Designing a minibinder against Gas vesicle K

A glutamine stood out in the binding site on Gas vesicle K, a polar residue able to hydrogen-bond to a binder's backbone at the end of a largely hydrophobic stretch of helix. The starting binder met this site with four helices and 84 residues. All structures and effects on binding described here came from computation, not from experiment.

Target sequence: MKLEINDQELKHGLLGLVLAIVEVVRDTLKIQSVKRMEGGNLTEEQIERLGNALMELDKAIDQIKEEQGVSEAVRSVRDGLDDLVNRMIQTVSSPVAIAEKPRILANE

Starting binder: SKGKKFAEKNKKKYDKYDDKYLGKYGIKIEKLIEKLSDEDDLLEFVKFFGKLFKKAQALDDKDDVDDFLDIAENVKKELKKLVS

The two are predicted to dock like this:
């Protein structure tokens, strides 16, 4: 029986969900940086620090998405959170049972 | 400098987003947390990043840059734990 489920595809789905949430946090910070810059009380040094922090956060997220091969999964989650929440629940019910009990083998 | 240029680039891209848009994401994150079990490692990451989302959303025009930078650093720090 060759019904081995690719653990890496499961990992990609779960990681894609978490990274999509991380990207929402990053986007929130970008929006807030714009509001602060428009508020007019920031020095050029403070603007530089905000930009550097956001740029480094972008790089960290992009590096992980590339290293883990999850860019498409993240894009899918961002495009349809309600649909992906339903798929994630369906996947988590199946793969979480497998992940919580790795000794329960999918028979080969 | 690179930081200032990147911040100015974000101004053009993110100027049209508002608090209503961010509130919609907050509601979706909270519903996701309700559906996950307490024993799920994914739940702990989702709860932590959801907390950081709320902190970022609540940033106030009186907060100095340090509060912003603390949130960004916490995101980066926990992101590294996710893949280690």
């Amino acid at each position: 029986m060759k019904l081995e489920i690719n653990d890496q595809e499961l990992k990609h789905g779960l990681l894609g969900l978490v990274l999509a949430i991380v990207e929402v946090v990053r986007d929130t910070l970008k929006i807030q940086s714009v509001k602060r810059m428009e508020g007019g009380n920031l020095t050029e040094e403070q603007i530089e620090r905000l930009g550097n922090a956001l740029m480094e956060l972008d790089k960290a997220i992009d590096q992980i998405k590339e290293e883990q091969g999850v860019s498409e999964a993240v894009r899918s989650v961002r495009d349809g959170l309600d649909d992906l929440v339903n798929r994630m629940i369906q996947t988590v019910s199946s793969p979480v049972a497998i992940a919580e009990k790795p000794r329960i083998l999918a028979n080969e | 400098s690179k930081g200032k240029k990147f911040a100015e680039k974000n101004k053009k891209k993110y100027d049209k987003y508002d608090d209503k848009y961010l509130g919609k994401y907050g509601i979706k994150i909270e519903k996701l947390i309700e559906k996950l079990s307490d024993e799920d490692d994914l739940l702990e990451f989702v709860k932590f990043f959801g907390k950081l989302f709320k902190k970022a959303q609540a940033l106030d025009d009186k907060d100095d840059v340090d509060d912003f930078l603390d949130i960004a650093e916490n995101v980066k720090k926990e992101l590294k734990k996710l893949v280690s």

Each mutant was made from, and compared with, the template, meaning the best design so far. Residues belong to the binder unless marked as the target's.

Gly3His, Glu39Lys and Ala56Met were together predicted to weaken binding greatly. The backbone of Gly3 had hydrogen-bonded to target Glu48 and Asn52, Ala56 had sat against target Thr28 and Leu29, and Glu39 had no lasting partner. The mutant could not be placed reliably, so crowding at the small residues was only a possible cause.

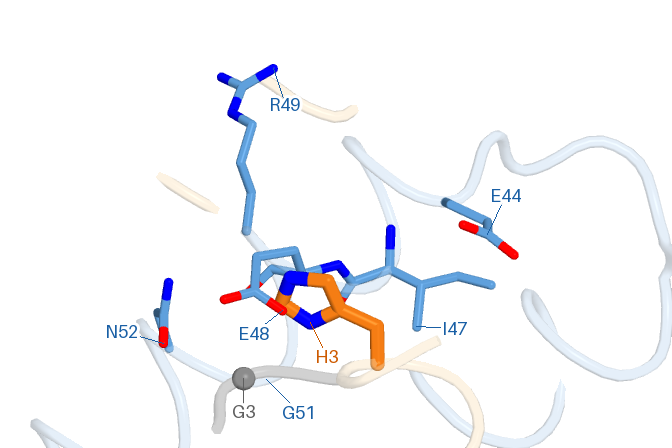
Gly3His overlaid on the template's pose near target Glu48 and Asn52, with the old residue gray, the new orange and the target's blue. Each close-up shows one of several predicted models, with close polar atoms joined by dashes; only those that persist from model to model count as bonds in the text.

A large predicted weakening followed Ala7Lys, Lys35Arg and Leu79Glu. Ala7 had touched target Met37, Lys35 had been peripheral, and Leu79 had nestled among target Val22, Ala60, Ile61 and Ile64. No dependable complex emerged, but a charge in that hydrophobic pocket was plausibly costly.

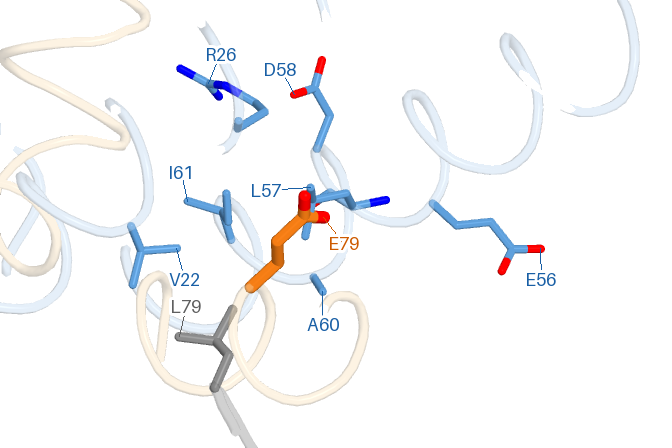
Leu79Glu overlaid near target Val22, Ala60 and Ile61.

Lys2Phe, Tyr25Asp and Leu79Met were predicted to weaken binding sharply. Lys2 had only grazed the target, whereas Tyr25, in the second helix, had covered target Val24 and Leu81. Aspartate would suit that surface poorly, though the mutant's placement was uncertain and methionine might also have disturbed the Leu79 pocket.

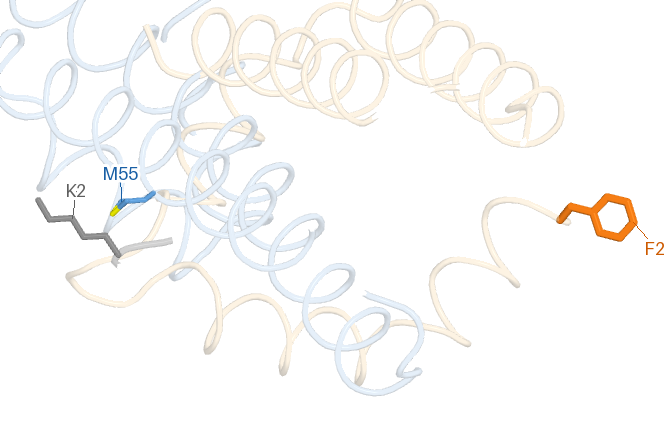
Lys2Phe overlaid near target Met55.

With Leu22Met, Asp64Asn and Ile71Gly, predicted binding was far weaker. Leu22 had met target Thr28 and Ile31, Asp64 had brushed target Arg36, and Ile71 had leaned on target Leu29. Glycine removes a side chain and tends to loosen helices, a possible explanation that lacked a trustworthy structure.

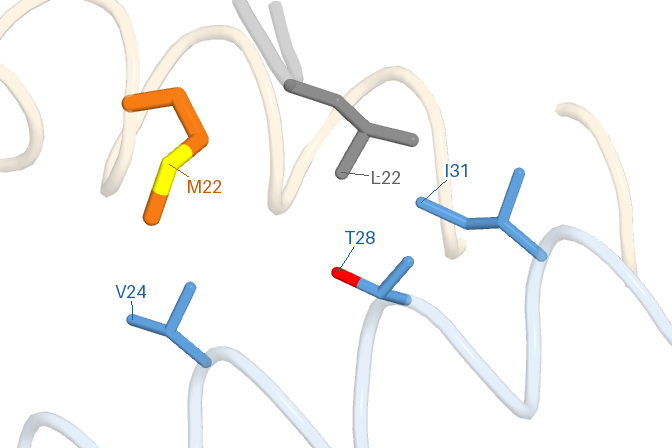
Leu22Met overlaid near target Val24, Thr28 and Ile31.

Tyr17Leu, Tyr25Leu and Lys35Ala were predicted to strengthen binding greatly, and this mutant became the template. Position 25 kept target Val24 and exchanged target Leu81 for Asp27 and Thr28. Position 17 let go of target Ile31, and Ala35 remained marginal. Nearby, Ile27, Ile29 and Lys31 gained target Val85, Val24 and Leu84, respectively. Smaller side chains may have let the second helix settle better, but no edit could be credited alone.

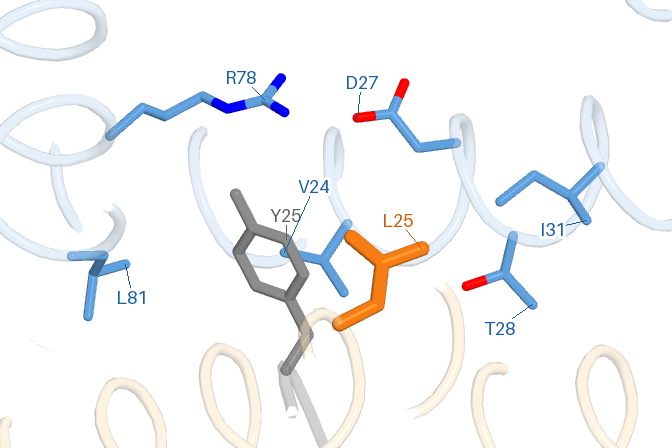
Tyr25Leu with target Val24, Asp27, Thr28 and Leu81.

Leu25Val, Glu39Tyr and Val46Met weakened predicted binding substantially. The shorter valine held target Val24 but not Asp27 or Thr28, and Ile27 left target Val85 and Met88. Tyr39 stayed on target Leu14, while Met46 spread from a light touch on target Ile21 to Leu17 and Val18. The losses apparently outweighed the gains.

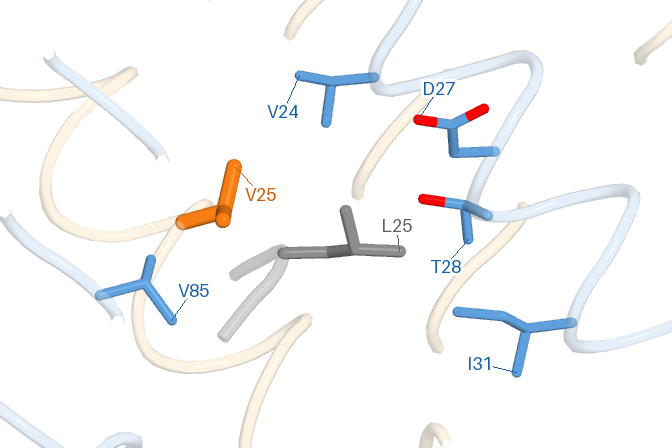
Leu25Val with target Val24, Asp27 and Thr28.

The mutant carrying Lys4Asn, Gln57Leu and Leu82Ala was predicted to bind far more weakly. Position 4 lost its salt bridge to target Glu44, position 82 lost target Leu15 and Val18, and the binder shifted. New packing between Leu57 and target Thr28 seemingly could not replace anchors at both ends of the chain.

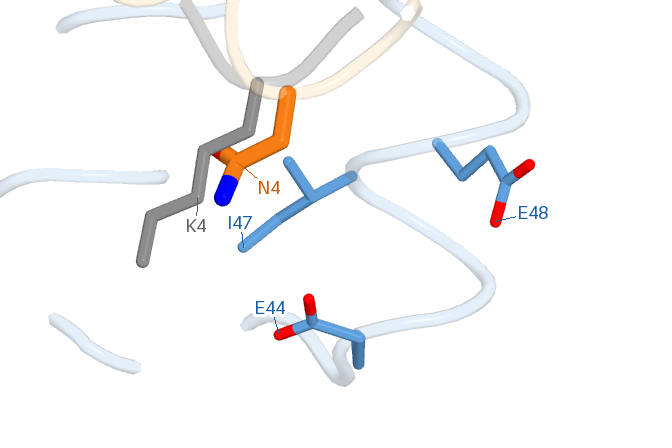
Lys4Asn with target Glu44, Ile47 and Glu48.

Leu36Phe, Asp61Glu and Leu82Phe were predicted to weaken binding considerably. Phe82 retained target Leu15 and Val18, but position 36 lost target Leu17 and Val18, and position 61 lost target Arg36. The ring at 36 may have been too bulky for leucine's place.

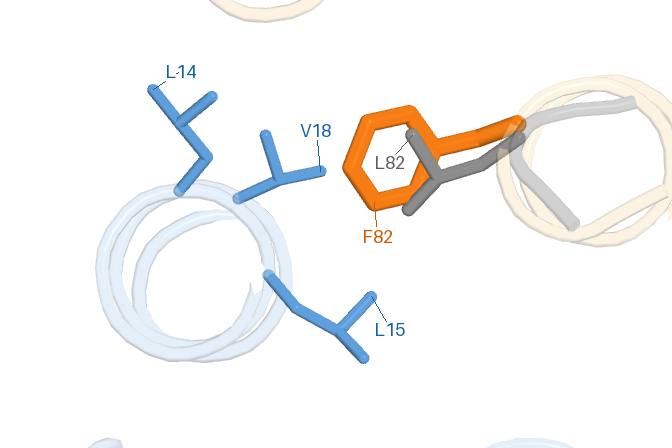
Leu82Phe with target Leu15 and Val18, the template overlaid on the new pose.

Binding was computed to weaken greatly with Phe6Trp, Tyr14Phe and Glu39Gln. Trp6 kept target Leu54 and Met55 and added Lys30, Gly51 and Asp58, while Phe14 extended from target Lys30 to Ile31 and Val34. However, position 39 released target Leu14, and Ile27 left target Val85 and Met88. Broader local packing did not ensure a better interface.

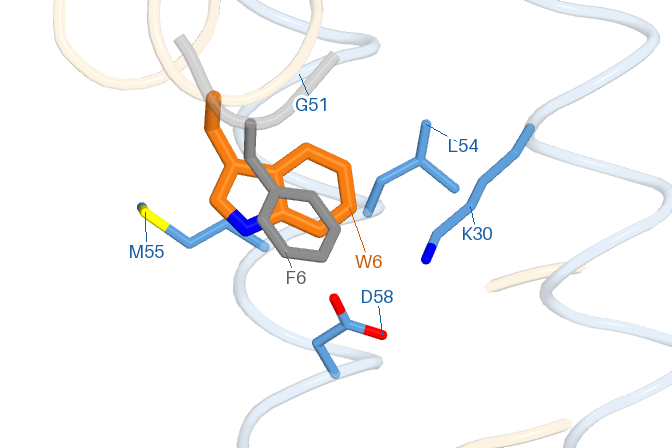
Phe6Trp with target Lys30, Leu54 and Met55, the template overlaid on the new pose.

Phe49Leu, Leu52Pro and Asp63Glu brought a large predicted weakening. Leu49 preserved packing against target Ile21 and Val22, position 52 lost its faint touch on target Val25, and position 63 lost its backbone hydrogen bond to target Arg36. Proline, which lacks the amide hydrogen a helix relies on, may have distorted the third helix.

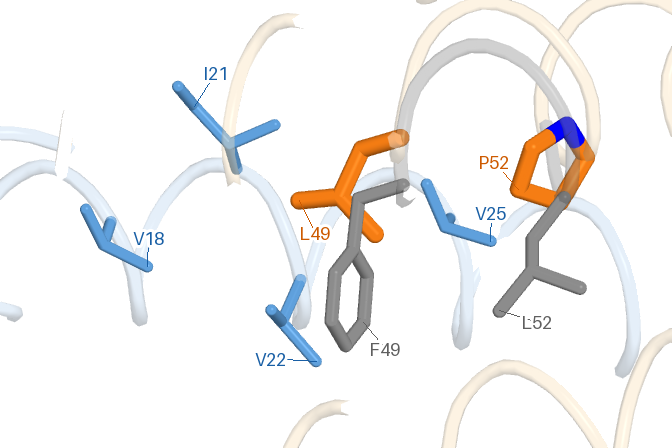
Phe49Leu and Leu52Pro with target Ile21, Val22 and Val25.

Ser1His, Gly3His and Ala56Ser were predicted to weaken binding severely. Ser1 and Gly3 had adjoined target Glu48, and Ala56 had packed against target Thr28 and Leu29. As in the first mutant, positions 3 and 56 changed together and no reliable complex resulted, leaving their effects unresolved.

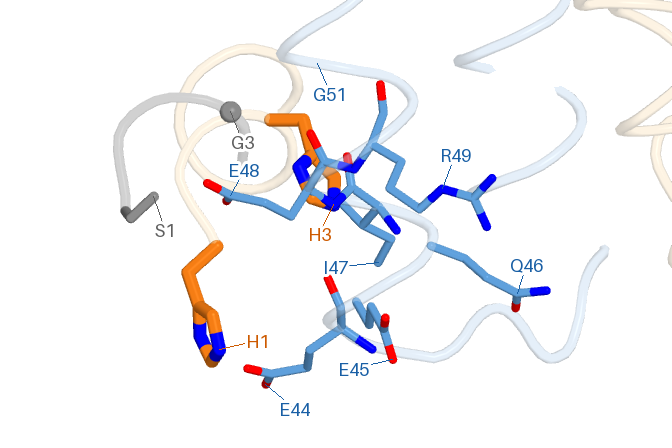
Gly3His and Ser1His overlaid near target Glu44, Ile47 and Glu48.

For Glu8Phe, Leu59Ser and Val65Ser, the prediction was much weaker binding. Glu8 had skimmed target Met37, Leu59 had rested on target Gln32, the glutamine of the opening, and Val65 had met target Gln46 and Leu50. Small polar serines probably gave up that packing, although the new arrangement was uncertain.

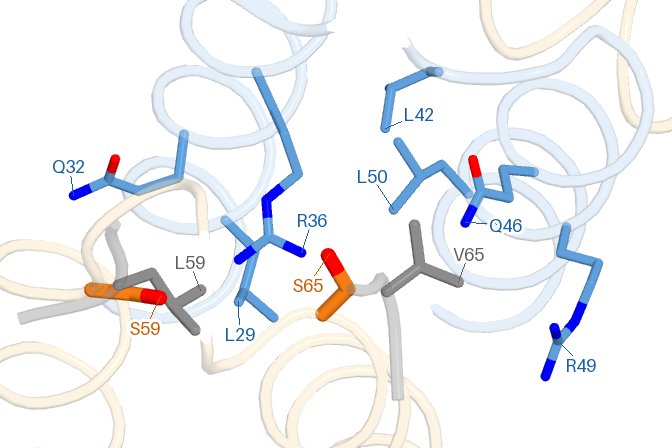
Val65Ser and Leu59Ser overlaid near target Gln32, Gln46 and Leu50.

Tyr14Lys, Lys28Ile and Gln57Glu were predicted to weaken binding greatly. Lys14 left target Lys30 and formed a salt bridge with target Glu38. Position 28 traded its bridge to target Asp82 for packing against target Ile21 and Val85, and position 57 lost its backbone bond to target Gln32. The new charge pair apparently did not compensate.

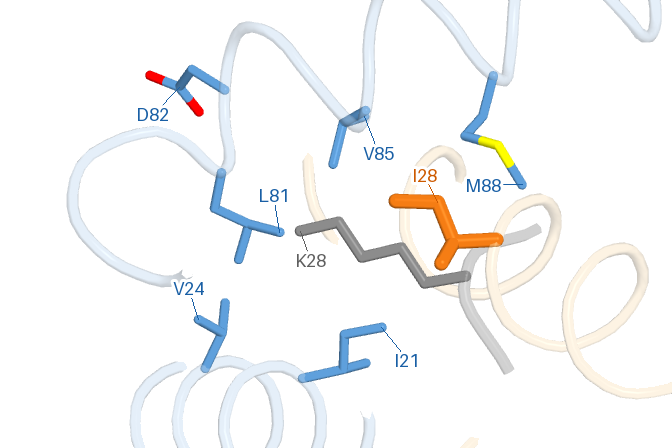
Lys28Ile with target Ile21, Asp82 and Val85.

Ala7Val, Glu8Asp and Leu25Lys left predicted binding far weaker. Val7 added target Val34 to Met37, and Asp8 made no lasting contact. Lys25 abandoned target Val24, Asp27 and Thr28 for Val85 and Ile89, while distant Lys4 lost its salt bridge. This suggested a wider rearrangement, perhaps because a charge suited leucine's seat poorly.

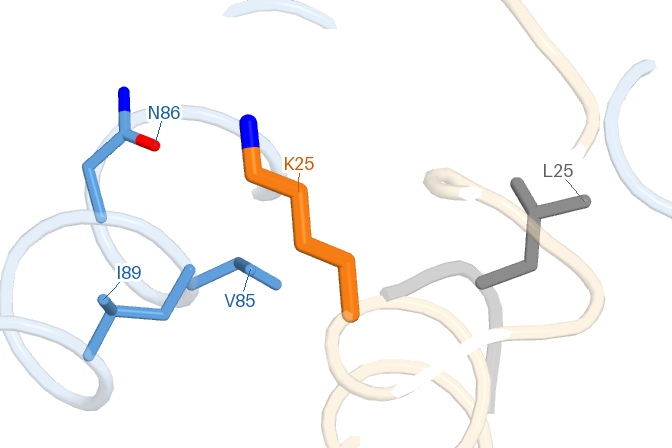
Leu25Lys with target Val85, Asn86 and Ile89, the template overlaid on the new pose.

Ile29Met, Ala35Leu and Asp63Ala were predicted to strengthen binding, and all were carried into the new template. Met29 kept target Ile21 and Val24, Leu35 packed against target Leu17 where alanine had hardly reached, and Ala63 retained the backbone bond to target Arg36. The backbones of Leu59 and Asp61 gained bonds to target Gln32 and Arg36, respectively, as Asp60 lost its own. Fuller hydrophobic cover or a better seated loop could have contributed.

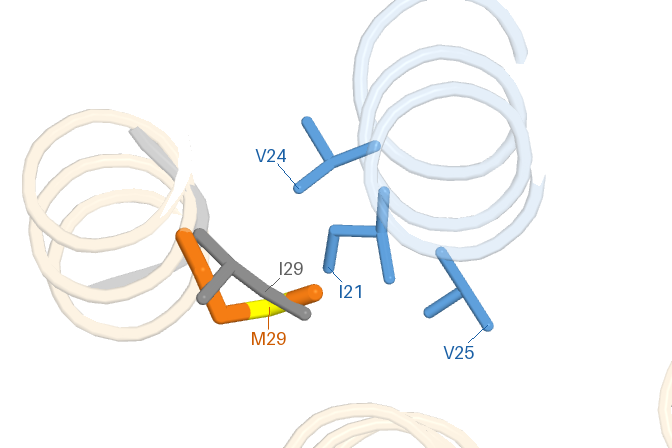
Ile29Met with target Ile21, Val24 and Val25.

Tyr21Gln, Leu42Tyr and Gln57Lys left predicted binding about the same, so the template stayed. These positions kept their respective partners, target Ile31, Val18 and Gln32. The bond from position 57 used the backbone, which may explain why lysine could maintain it, although it had disappeared in the glutamate mutant.

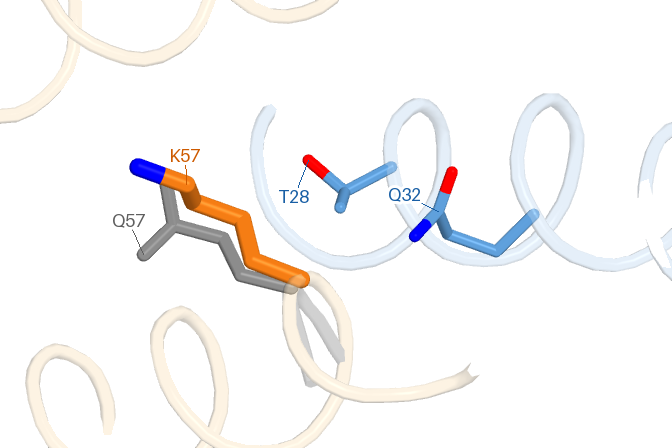
Gln57Lys with target Thr28 and Gln32.

Lys4Asn, Phe6Arg and Leu59Thr were predicted to weaken binding sharply. They removed the charge paired with target Glu44, the ring against target Leu54 and Met55, and the leucine on target Gln32. Any of these might have mattered, and no credible structure was available to distinguish them.

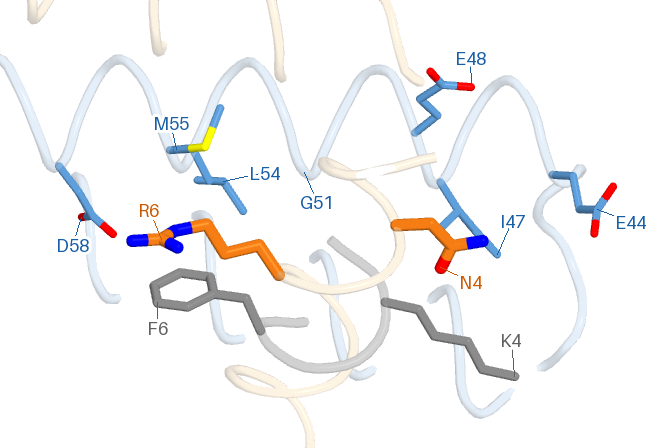
Phe6Arg and Lys4Asn overlaid near target Glu44, Leu54 and Met55.

With Ile27Trp, Phe68Tyr and Leu69Ile, predicted binding was essentially unchanged, and the edits were not kept. Trp27 still covered target Val85 and Met88. Tyr68 added target Leu29 and a hydrogen bond to the backbone of target Gln32, while Ile69 kept target Arg49 and added Ala53. The contacts did not explain the lack of benefit.

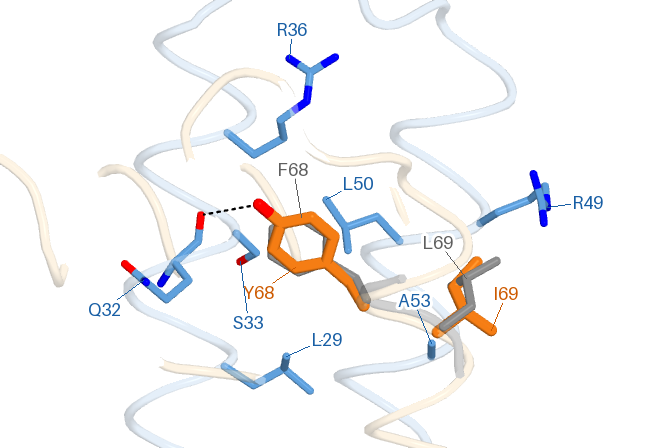
Phe68Tyr and Leu69Ile with target Leu29, Gln32, Arg49 and Ala53.

The best design carried Tyr17Leu, Tyr25Leu, Ile29Met, Lys35Leu (by way of alanine) and Asp63Ala. Its interface was modelled with confidence, and it was predicted to bind far more strongly than the start.

Final binder: SKGKKFAEKNKKKYDKLDDKYLGKLGIKMEKLIELLSDEDDLLEFVKFFGKLFKKAQALDDKADVDDFLDIAENVKKELKKLVS

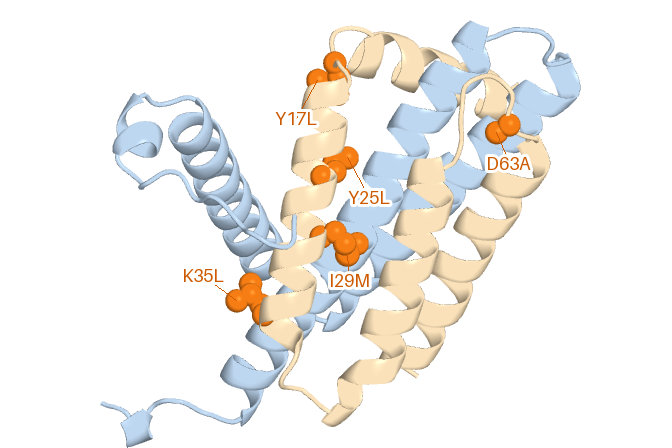
The final complex, with the target pale blue, the binder pale orange and side chains that differ from the start as orange spheres.

The predictions favored hydrophobic side chains of fitting size along the target helix from Leu17 to Ile31: leucines at 25, 32, 35 and 36, Met29, Phe49, Phe53, Ile71, Leu79 and Leu82. Phe6 and a hydrophobic residue at 27 covered neighboring patches. Around this core, the favored designs paired Lys4 and Lys28 with target Glu44 and Asp82, and offered the backbone from 56 to 63 to target Gln32 and Arg36.

The predictions argued against enlarging Gly3 or Ala56, adding charge at 6, 25 or 79, trimming hydrophobic anchors, and introducing proline or glycine within helices. Because edits always came in groups, each of these preferences remained an inference.